# Exploring mutations in a minibinder against fatty acyl-CoA reductase

The target is a fatty acyl-CoA reductase from Poaceae.

Target sequence: MDATTVVGCFRDRTILVTGSTGFLGKMLVEKMLRVQPDLRKLYLLVRAPDDAAAEQRVLDEVVGKELFDVLRQEHGDNFHSFIKEKVAPLAGDIIHEEFGLDSSKIKQLYEEIDIIINGAAVTNFYERYDVALASNTFGTANVCQFAKQCTKVQMLLHVSTGKCVTARYELCYSA

Starting binder: GPEDLRRFGRDTLADLRAEFTELEIDITVNPSGEPPSVRGDVKAKDPGMEEEDFLALLADVAFIFFVRMMKFIASQ

Here is the predicted structure of the unmutated complex.
Amino acid sequence: MDATTVVGCFRDRTILVTGSTGFLGKMLVEKMLRVQPDLRKLYLLVRAPDDAAAEQRVLDEVVGKELFDVLRQEHGDNFHSFIKEKVAPLAGDIIHEEFGLDSSKIKQLYEEIDIIINGAAVTNFYERYDVALASNTFGTANVCQFAKQCTKVQMLLHVSTGKCVTARYELCYSA
Amino acid sequence: GPEDLRRFGRDTLADLRAEFTELEIDITVNPSGEPPSVRGDVKAKDPGMEEEDFLALLADVAFIFFVRMMKFIASQ
């Protein structure tokens, strides 16, 4: 039996996700929580004035959506405790250096994050010559700079969607 | 090494194309990059596909790509 193709792949991994309030971002978050429940933590970076507002935004715009109905049913009465254990909202924005997070939080993240999923990349595709870090947005550059400071990061994924049902993934990894 | 990444790209592309017949998928590997990288380009074969349907397929593709890439990294 080869169950290793899916189960346990993200065991004990700490993952930073940007763009989780977008449609694709929400789907990725739901899928990771449902298929990889042994992950250590998902940090969800959302624009909000403070951590309490970030938490409320995640509850309203991500976890509270119908997309999560299957996950809610699977966990039953334990759903809220599961989310509280696995999901950590962060009030920040990729357009700012270090996402605008305070210095103690950013230093903690540098030591903790194993995987970065940047789903907040703008849907604008440039010409093929501008393919590194998809669209070369200021936000994408900040995510790459953050990744360079992370001591445990093994993989950085950029996901962007374009016009007319197109998309691009860019996966960089530590060799 | 670089040939391992090229093999990863070929195998992953073949599997994604077989699984997702609704999509045009291409994979490009850059084993000499700093850092090394893999790029996937995806387009719906039917330009009239509903956006939500496309995005659901993209989530499935992205997840398979993540899992395969994590396994590849672990094997290095």
């Amino acid at each position: 039996m080869d169950a290793t193709t899916v189960v346990g792949c993200f065991r004990d991994r700490t993952i930073l996700v940007t763009g989780s309030t977008g449609f694709l971002g929400k789907m990725l978050v739901e899928k990771m929580l449902r298929v990889q429940p042994d992950l250590r933590k998902l940090y969800l970076l959302v624009r909000a004035p403070d951590d309490a507002a970030a938490e409320q935004r995640v509850l309203d715009e991500v976890v509270g959506k119908e997309l999560f109905d299957v996950l809610r049913q699977e966990h039953g009465d334990n759903f809220h405790s599961f989310i509280k254990e696995k999901v950590a909202p962060l009030a920040g924005d990729i357009i700012h250096e270090e996402f605008g997070l305070d210095s103690s939080k950013i230093k903690q993240l540098y030591e903790e994050i194993d995987i970065i999923i940047n789903g907040a990349a703008v849907t604008n595709f440039y010409e093929r010559y501008d393919v590194a870090l998809a669209s070369n947005t200021f936000g994408t550059a900040n995510v790459c700079q953050f990744a360079k400071q992370c001591t445990k990061v093994q993989m950085l994924l950029h996901v962007s969607t374009g016009k007319c049902v197109t998309a691009r993934y860019e996966l960089c990894y530590s060799a | 090494g670089p040939e391992d990444l090229r093999r990863f790209g070929r195998d992953t592309l073949a599997d994604l194309r077989a699984e997702f017949t609704e999509l045009e998928i291409d994979i490009t590997v850059n084993p000499s990059g700093e850092p090394p990288s893999v790029r996937g380009d995806v387009k719906a074969k039917d330009p009239g596909m509903e956006e939500e349907d496309f995005l659901a397929l993209l989530a499935d593709v992205a997840f398979i790509f993540f899992v395969r890439m994590m396994k590849f990294i672990a094997s290095q």

All structures and binding outcomes here come from computation rather than experiment.

## Step 1: P to N at position 47, E to D at position 52

The binder's loop residue P47 grazes target V165, and E52, in its second helix, rests on target F23. With both mutations, predicted binding is about the same. N47 remains peripheral and the shorter D52 only brushes F23, suggesting that neither contact matters much. The starting design stays.

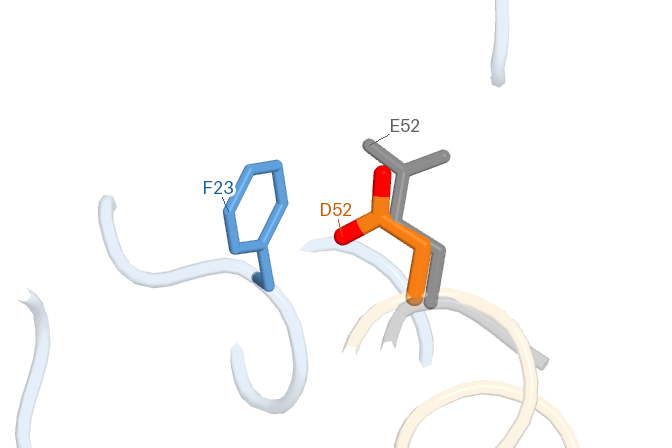
E to D at position 52 near target F23, with the old side chain gray, the new one orange and target residues blue. Throughout, dashed lines are the polar contacts of just the one model drawn; the text goes by what most predictions agree on, which may be fewer bonds.

## Step 2: R to K at position 39

R39, on the binder's second strand, lies against the similarly charged target R168. The variant ranks about level and is set aside. K39 skims target Y169 and E170 instead, so any relief from repulsion may be offset by lost packing.

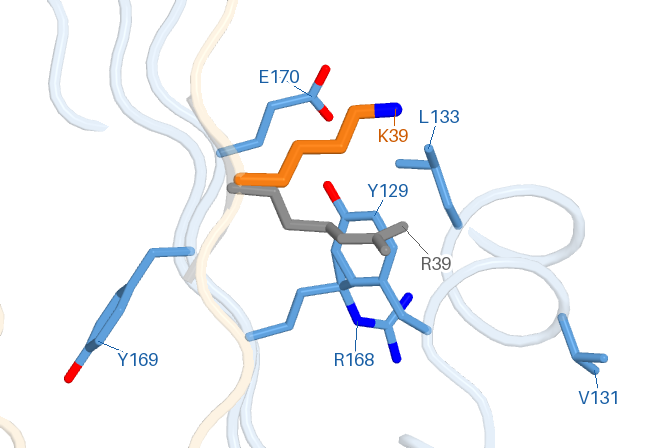
R to K at position 39, beside target R168, Y169 and E170.

## Step 3: K to N at position 71, I to L at position 73

Late in the binder's second helix, K71 touches target T5, and I73 meets target M155 and Y173. The pair makes no clear difference to the ranking and is dropped. N71 shifts to target V6 while L73 keeps both partners, probably an even exchange.

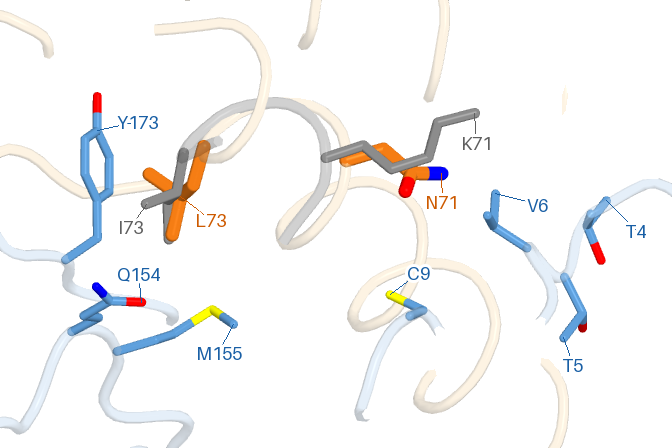
K to N at position 71 and I to L at position 73, near target T5, V6, M155 and Y173.

## Step 4: R to Y at position 39

This mutation removes the binder's positive charge beside target R168. Predicted binding is essentially unchanged, so R39 stays. Y39 lies against R168 and hydrogen-bonds to target E170, but the position appears tolerant of different side chains.

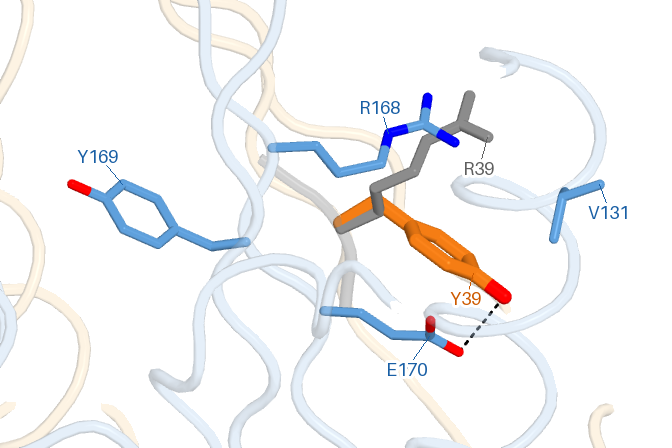
R to Y at position 39, beside target R168 and E170.

## Step 5: P to D at position 35, F to Q at position 66

The binder's loop residue P35 touches target C172, while F66, in the second helix, sits against target F10, I117 and L157. The variant is a better predicted binder and becomes the best design so far.

D35 has no stable partner, and Q66 contacts target I117, M155 and L157. A flexible side chain may fit this hydrophobic patch more easily than a rigid ring, despite being polar, although neither mutation is tested alone.

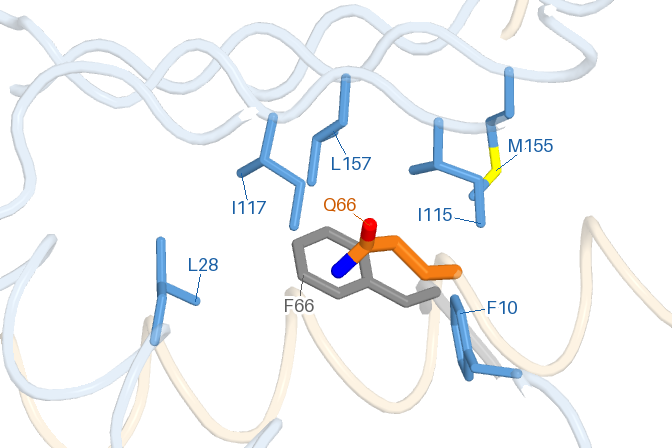
F to Q at position 66, among target F10, I117, M155 and L157.

## Step 6: R to M at position 68

In the binder's second helix, R68 leans on target M1. The replacement ranks about the same and is not kept. M68 makes the same contact, which suggests that charge matters little here.

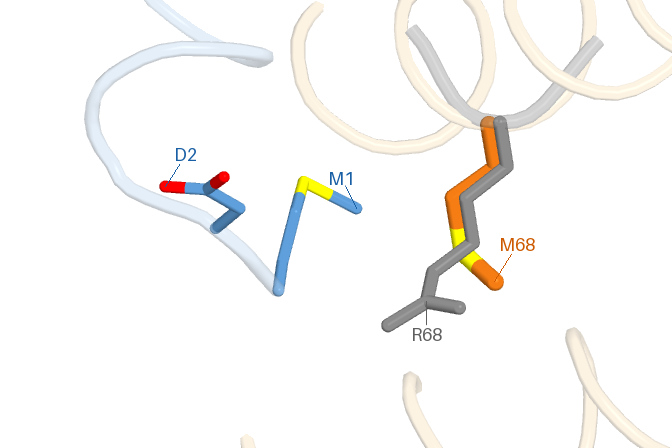
R to M at position 68, near target M1 and D2.

## Step 7: D to M at position 41, V to F at position 67

The binder's strand residue D41 forms a salt bridge with target R168, and its helical V67 touches target M1 and C9. Predicted binding is far weaker, and both mutations are discarded. M41 still touches R168 but cannot pair with its charge, while F67 meets target T5, V6 and C9. The lost bridge, crowding by the ring, or both could be responsible.

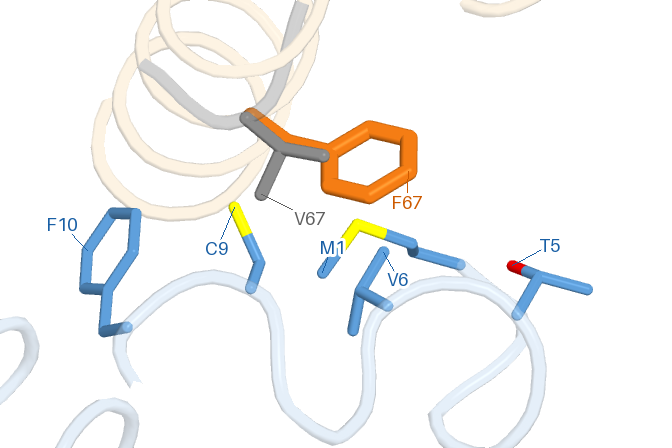
V to F at position 67, near target T5, V6 and C9.

## Step 8: P to V at position 47, V to P at position 61

Binder P47 lies at the edge of target V165, and binder V61 rests on target Y169. This variant ranks far lower and is dropped. It cannot be placed reliably on the target, so its contacts are unknown. Proline lacks a backbone amide hydrogen and plausibly disrupts the second helix at position 61.

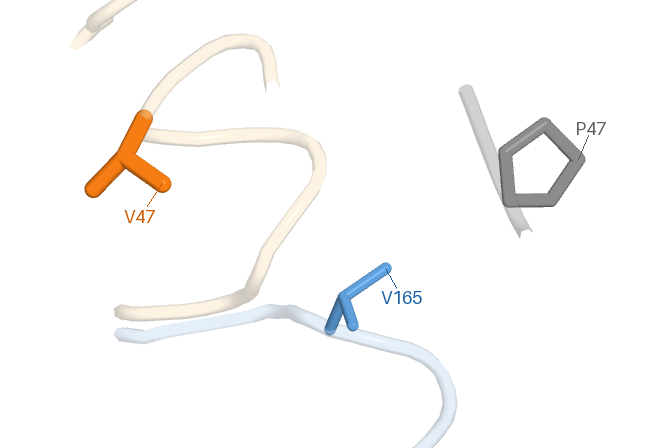
P to V at position 47 near target V165, with the variant laid onto the earlier design's pose.

## Step 9: P to K at position 2, A to I at position 62

P2, in the binder's first helix, has no lasting target contact, while A62, in the second, touches target Y169. The ranking hardly moves, and neither mutation is retained. K2 stays free, and I62 adds target L28 and V159. Binder L58 loses its hold on Y169, perhaps cancelling the gain.

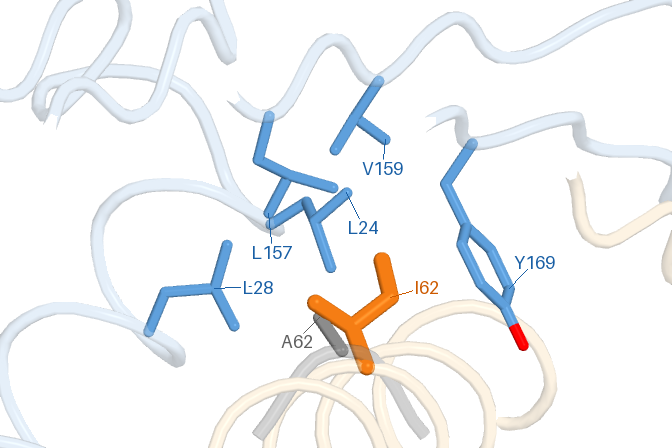
A to I at position 62, among target L28, V159 and Y169.

## Step 10: D to A at position 41, V to W at position 61

Binder D41 pairs with target R168, and V61 contacts target Y169. The result is far inferior by the score and is rejected. A41 loses the salt bridge, and although W61 still touches Y169, binder L58 no longer does. Both variants lacking D41 fare badly, which hints that the bridge matters, but each also adds a bulky ring elsewhere.

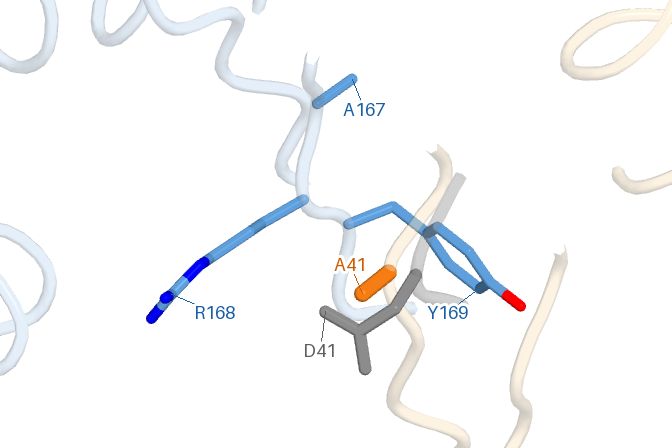
D to A at position 41, beside target A167 and R168.

## Step 11: D to P at position 35, M to W at position 70

Binder D35 has no steady partner, while M70, in the second helix, touches target C9, F10, I115 and M155. Together the mutations are predicted to strengthen binding, and both are carried forward.

The restored P35 regains target C172, and binder P36 recovers a backbone hydrogen bond to target Y173. W70 keeps methionine's partners, adds target R13 and Q154, and hydrogen-bonds to the backbone of C9. The broad ring and the recovered loop contacts may both contribute.

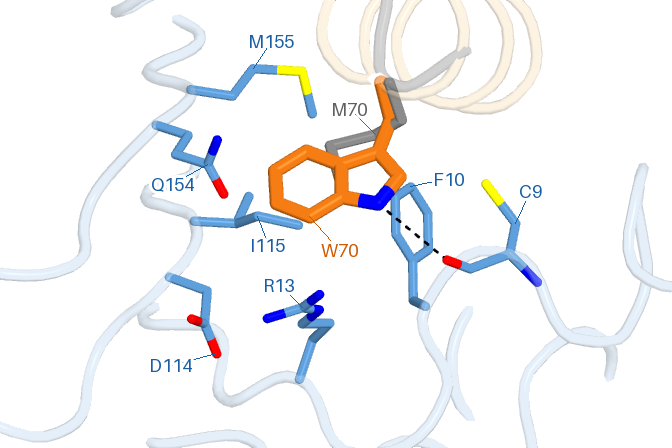
M to W at position 70, among target C9, F10, R13, I115, Q154 and M155.

## Step 12: G to V at position 40, A to P at position 44

The binder's strand residues G40 and A44 form backbone hydrogen bonds with target Y169 and V165, respectively. The variant is a poorer predicted binder and is set aside. V40 keeps its bond, but P44 loses its own, and binder V42 slips off Y169. Proline probably interrupts the strand pairing, though valine's bulk may also interfere.

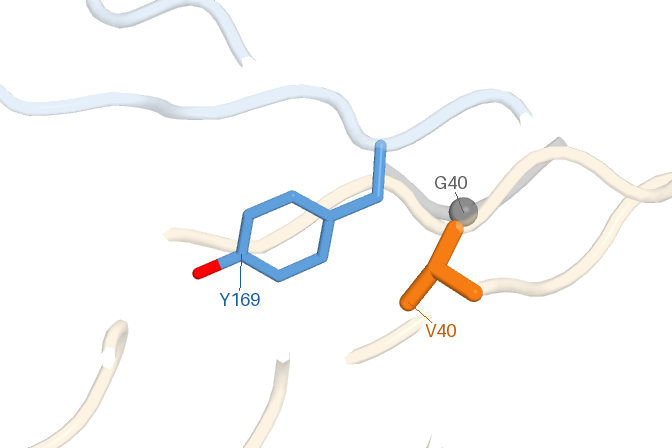
G to V at position 40, beside target Y169.

## Step 13: A to Y at position 62

The binder's small A62 sits against target Y169. With tyrosine there, the design ranks lower, so alanine stays. Y62 also reaches target L24, L28 and V159, while binder Q66 loses target M155. The ring may be too large to let the helix settle.

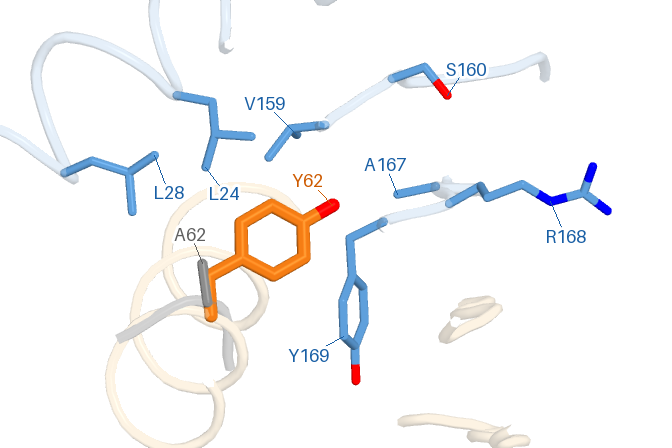
A to Y at position 62, among target L24, L28, V159 and Y169.

## Step 14: Q to M at position 66

Binder Q66 holds a polar amide among target I117, M155 and L157. Predicted binding is stronger with this single mutation, making it the best design so far. M66 keeps those contacts and adds target F10 and M32. Methionine likely combines glutamine's flexibility with the nonpolar character this patch suits.

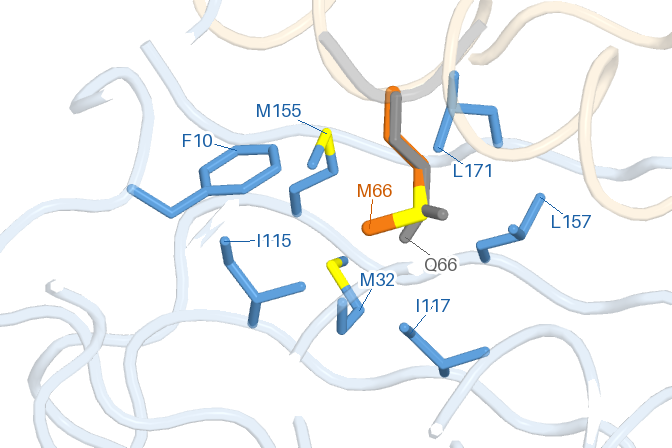
Q to M at position 66, among target F10, M32, I117, M155 and L157.

## Step 15: K to L at position 43, A to W at position 62

On the binder's strand, K43 touches target T166, and on its helix, A62 touches target Y169. The pair is predicted to weaken binding and is discarded. L43 keeps T166 and W62 adds target L28, but binder A56 loses target M27. Crowding at position 62 would fit the tyrosine result, though L43 cannot be excluded.

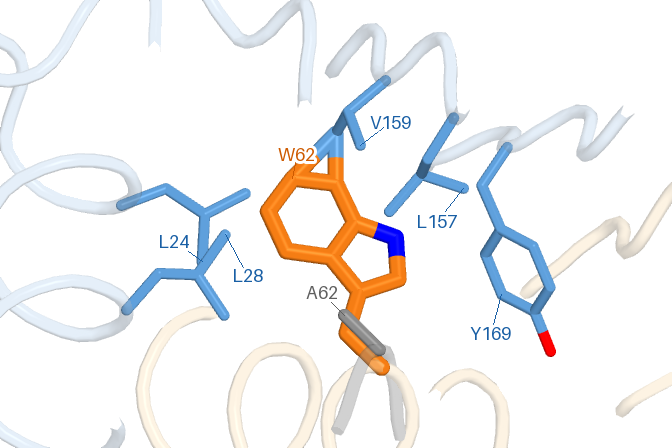
A to W at position 62, near target L28 and Y169.

## Step 16: V to L at position 42, E to F at position 52

The binder's strand residue V42 shares a backbone hydrogen bond with target A167 and touches Y169, while E52 now only grazes target F23 and M27. Predicted binding stays much the same, and neither mutation is kept. L42 preserves valine's contacts, and F52 settles on M27, apparently to little effect.

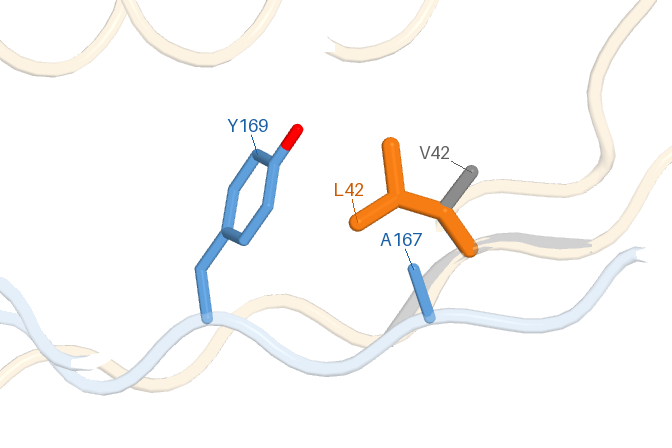
V to L at position 42, beside target A167 and Y169.

## The final design and what the predictions favor

The best design overall comes from step 14 and ranks far higher than the start. Its net mutations are F to M at position 66 and M to W at position 70.

Final binder: GPEDLRRFGRDTLADLRAEFTELEIDITVNPSGEPPSVRGDVKAKDPGMEEEDFLALLADVAFIFMVRMWKFIASQ

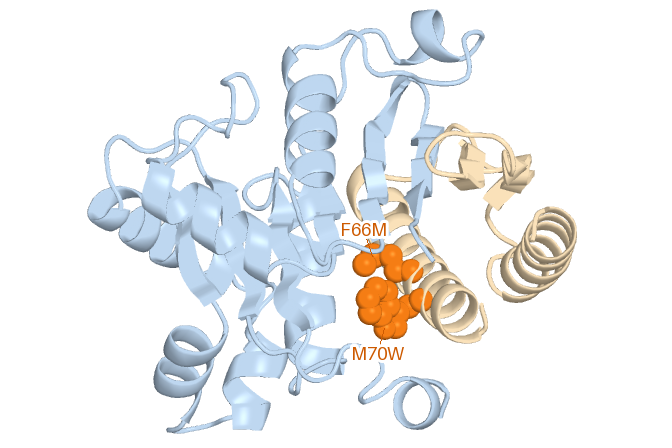
The final complex, with the target pale blue, the binder pale orange and side chains differing from the start as orange spheres.

The predictions favor a binder whose residues 36 to 44 pair backbone to backbone with target residues 165 to 173. An acidic side chain at binder position 41, opposite target R168, appears worth preserving, whereas position 39 accepts R, K or Y.

The binder's second helix supplies most of the hydrophobic packing. The best-ranked combination puts flexible, nonpolar M66 against target F10, M32 and L157, and broad, hydrogen-bonding W70 beside target C9, with P35 in the binder's loop. Binder L58, V61, A62 and F65 surround target Y169.

The predictions disfavor large aromatics at binder position 62, despite their extra contacts. On the less certain evidence of paired mutations, they also argue against proline at 44 or 61 and added bulk at 40, 61 or 67.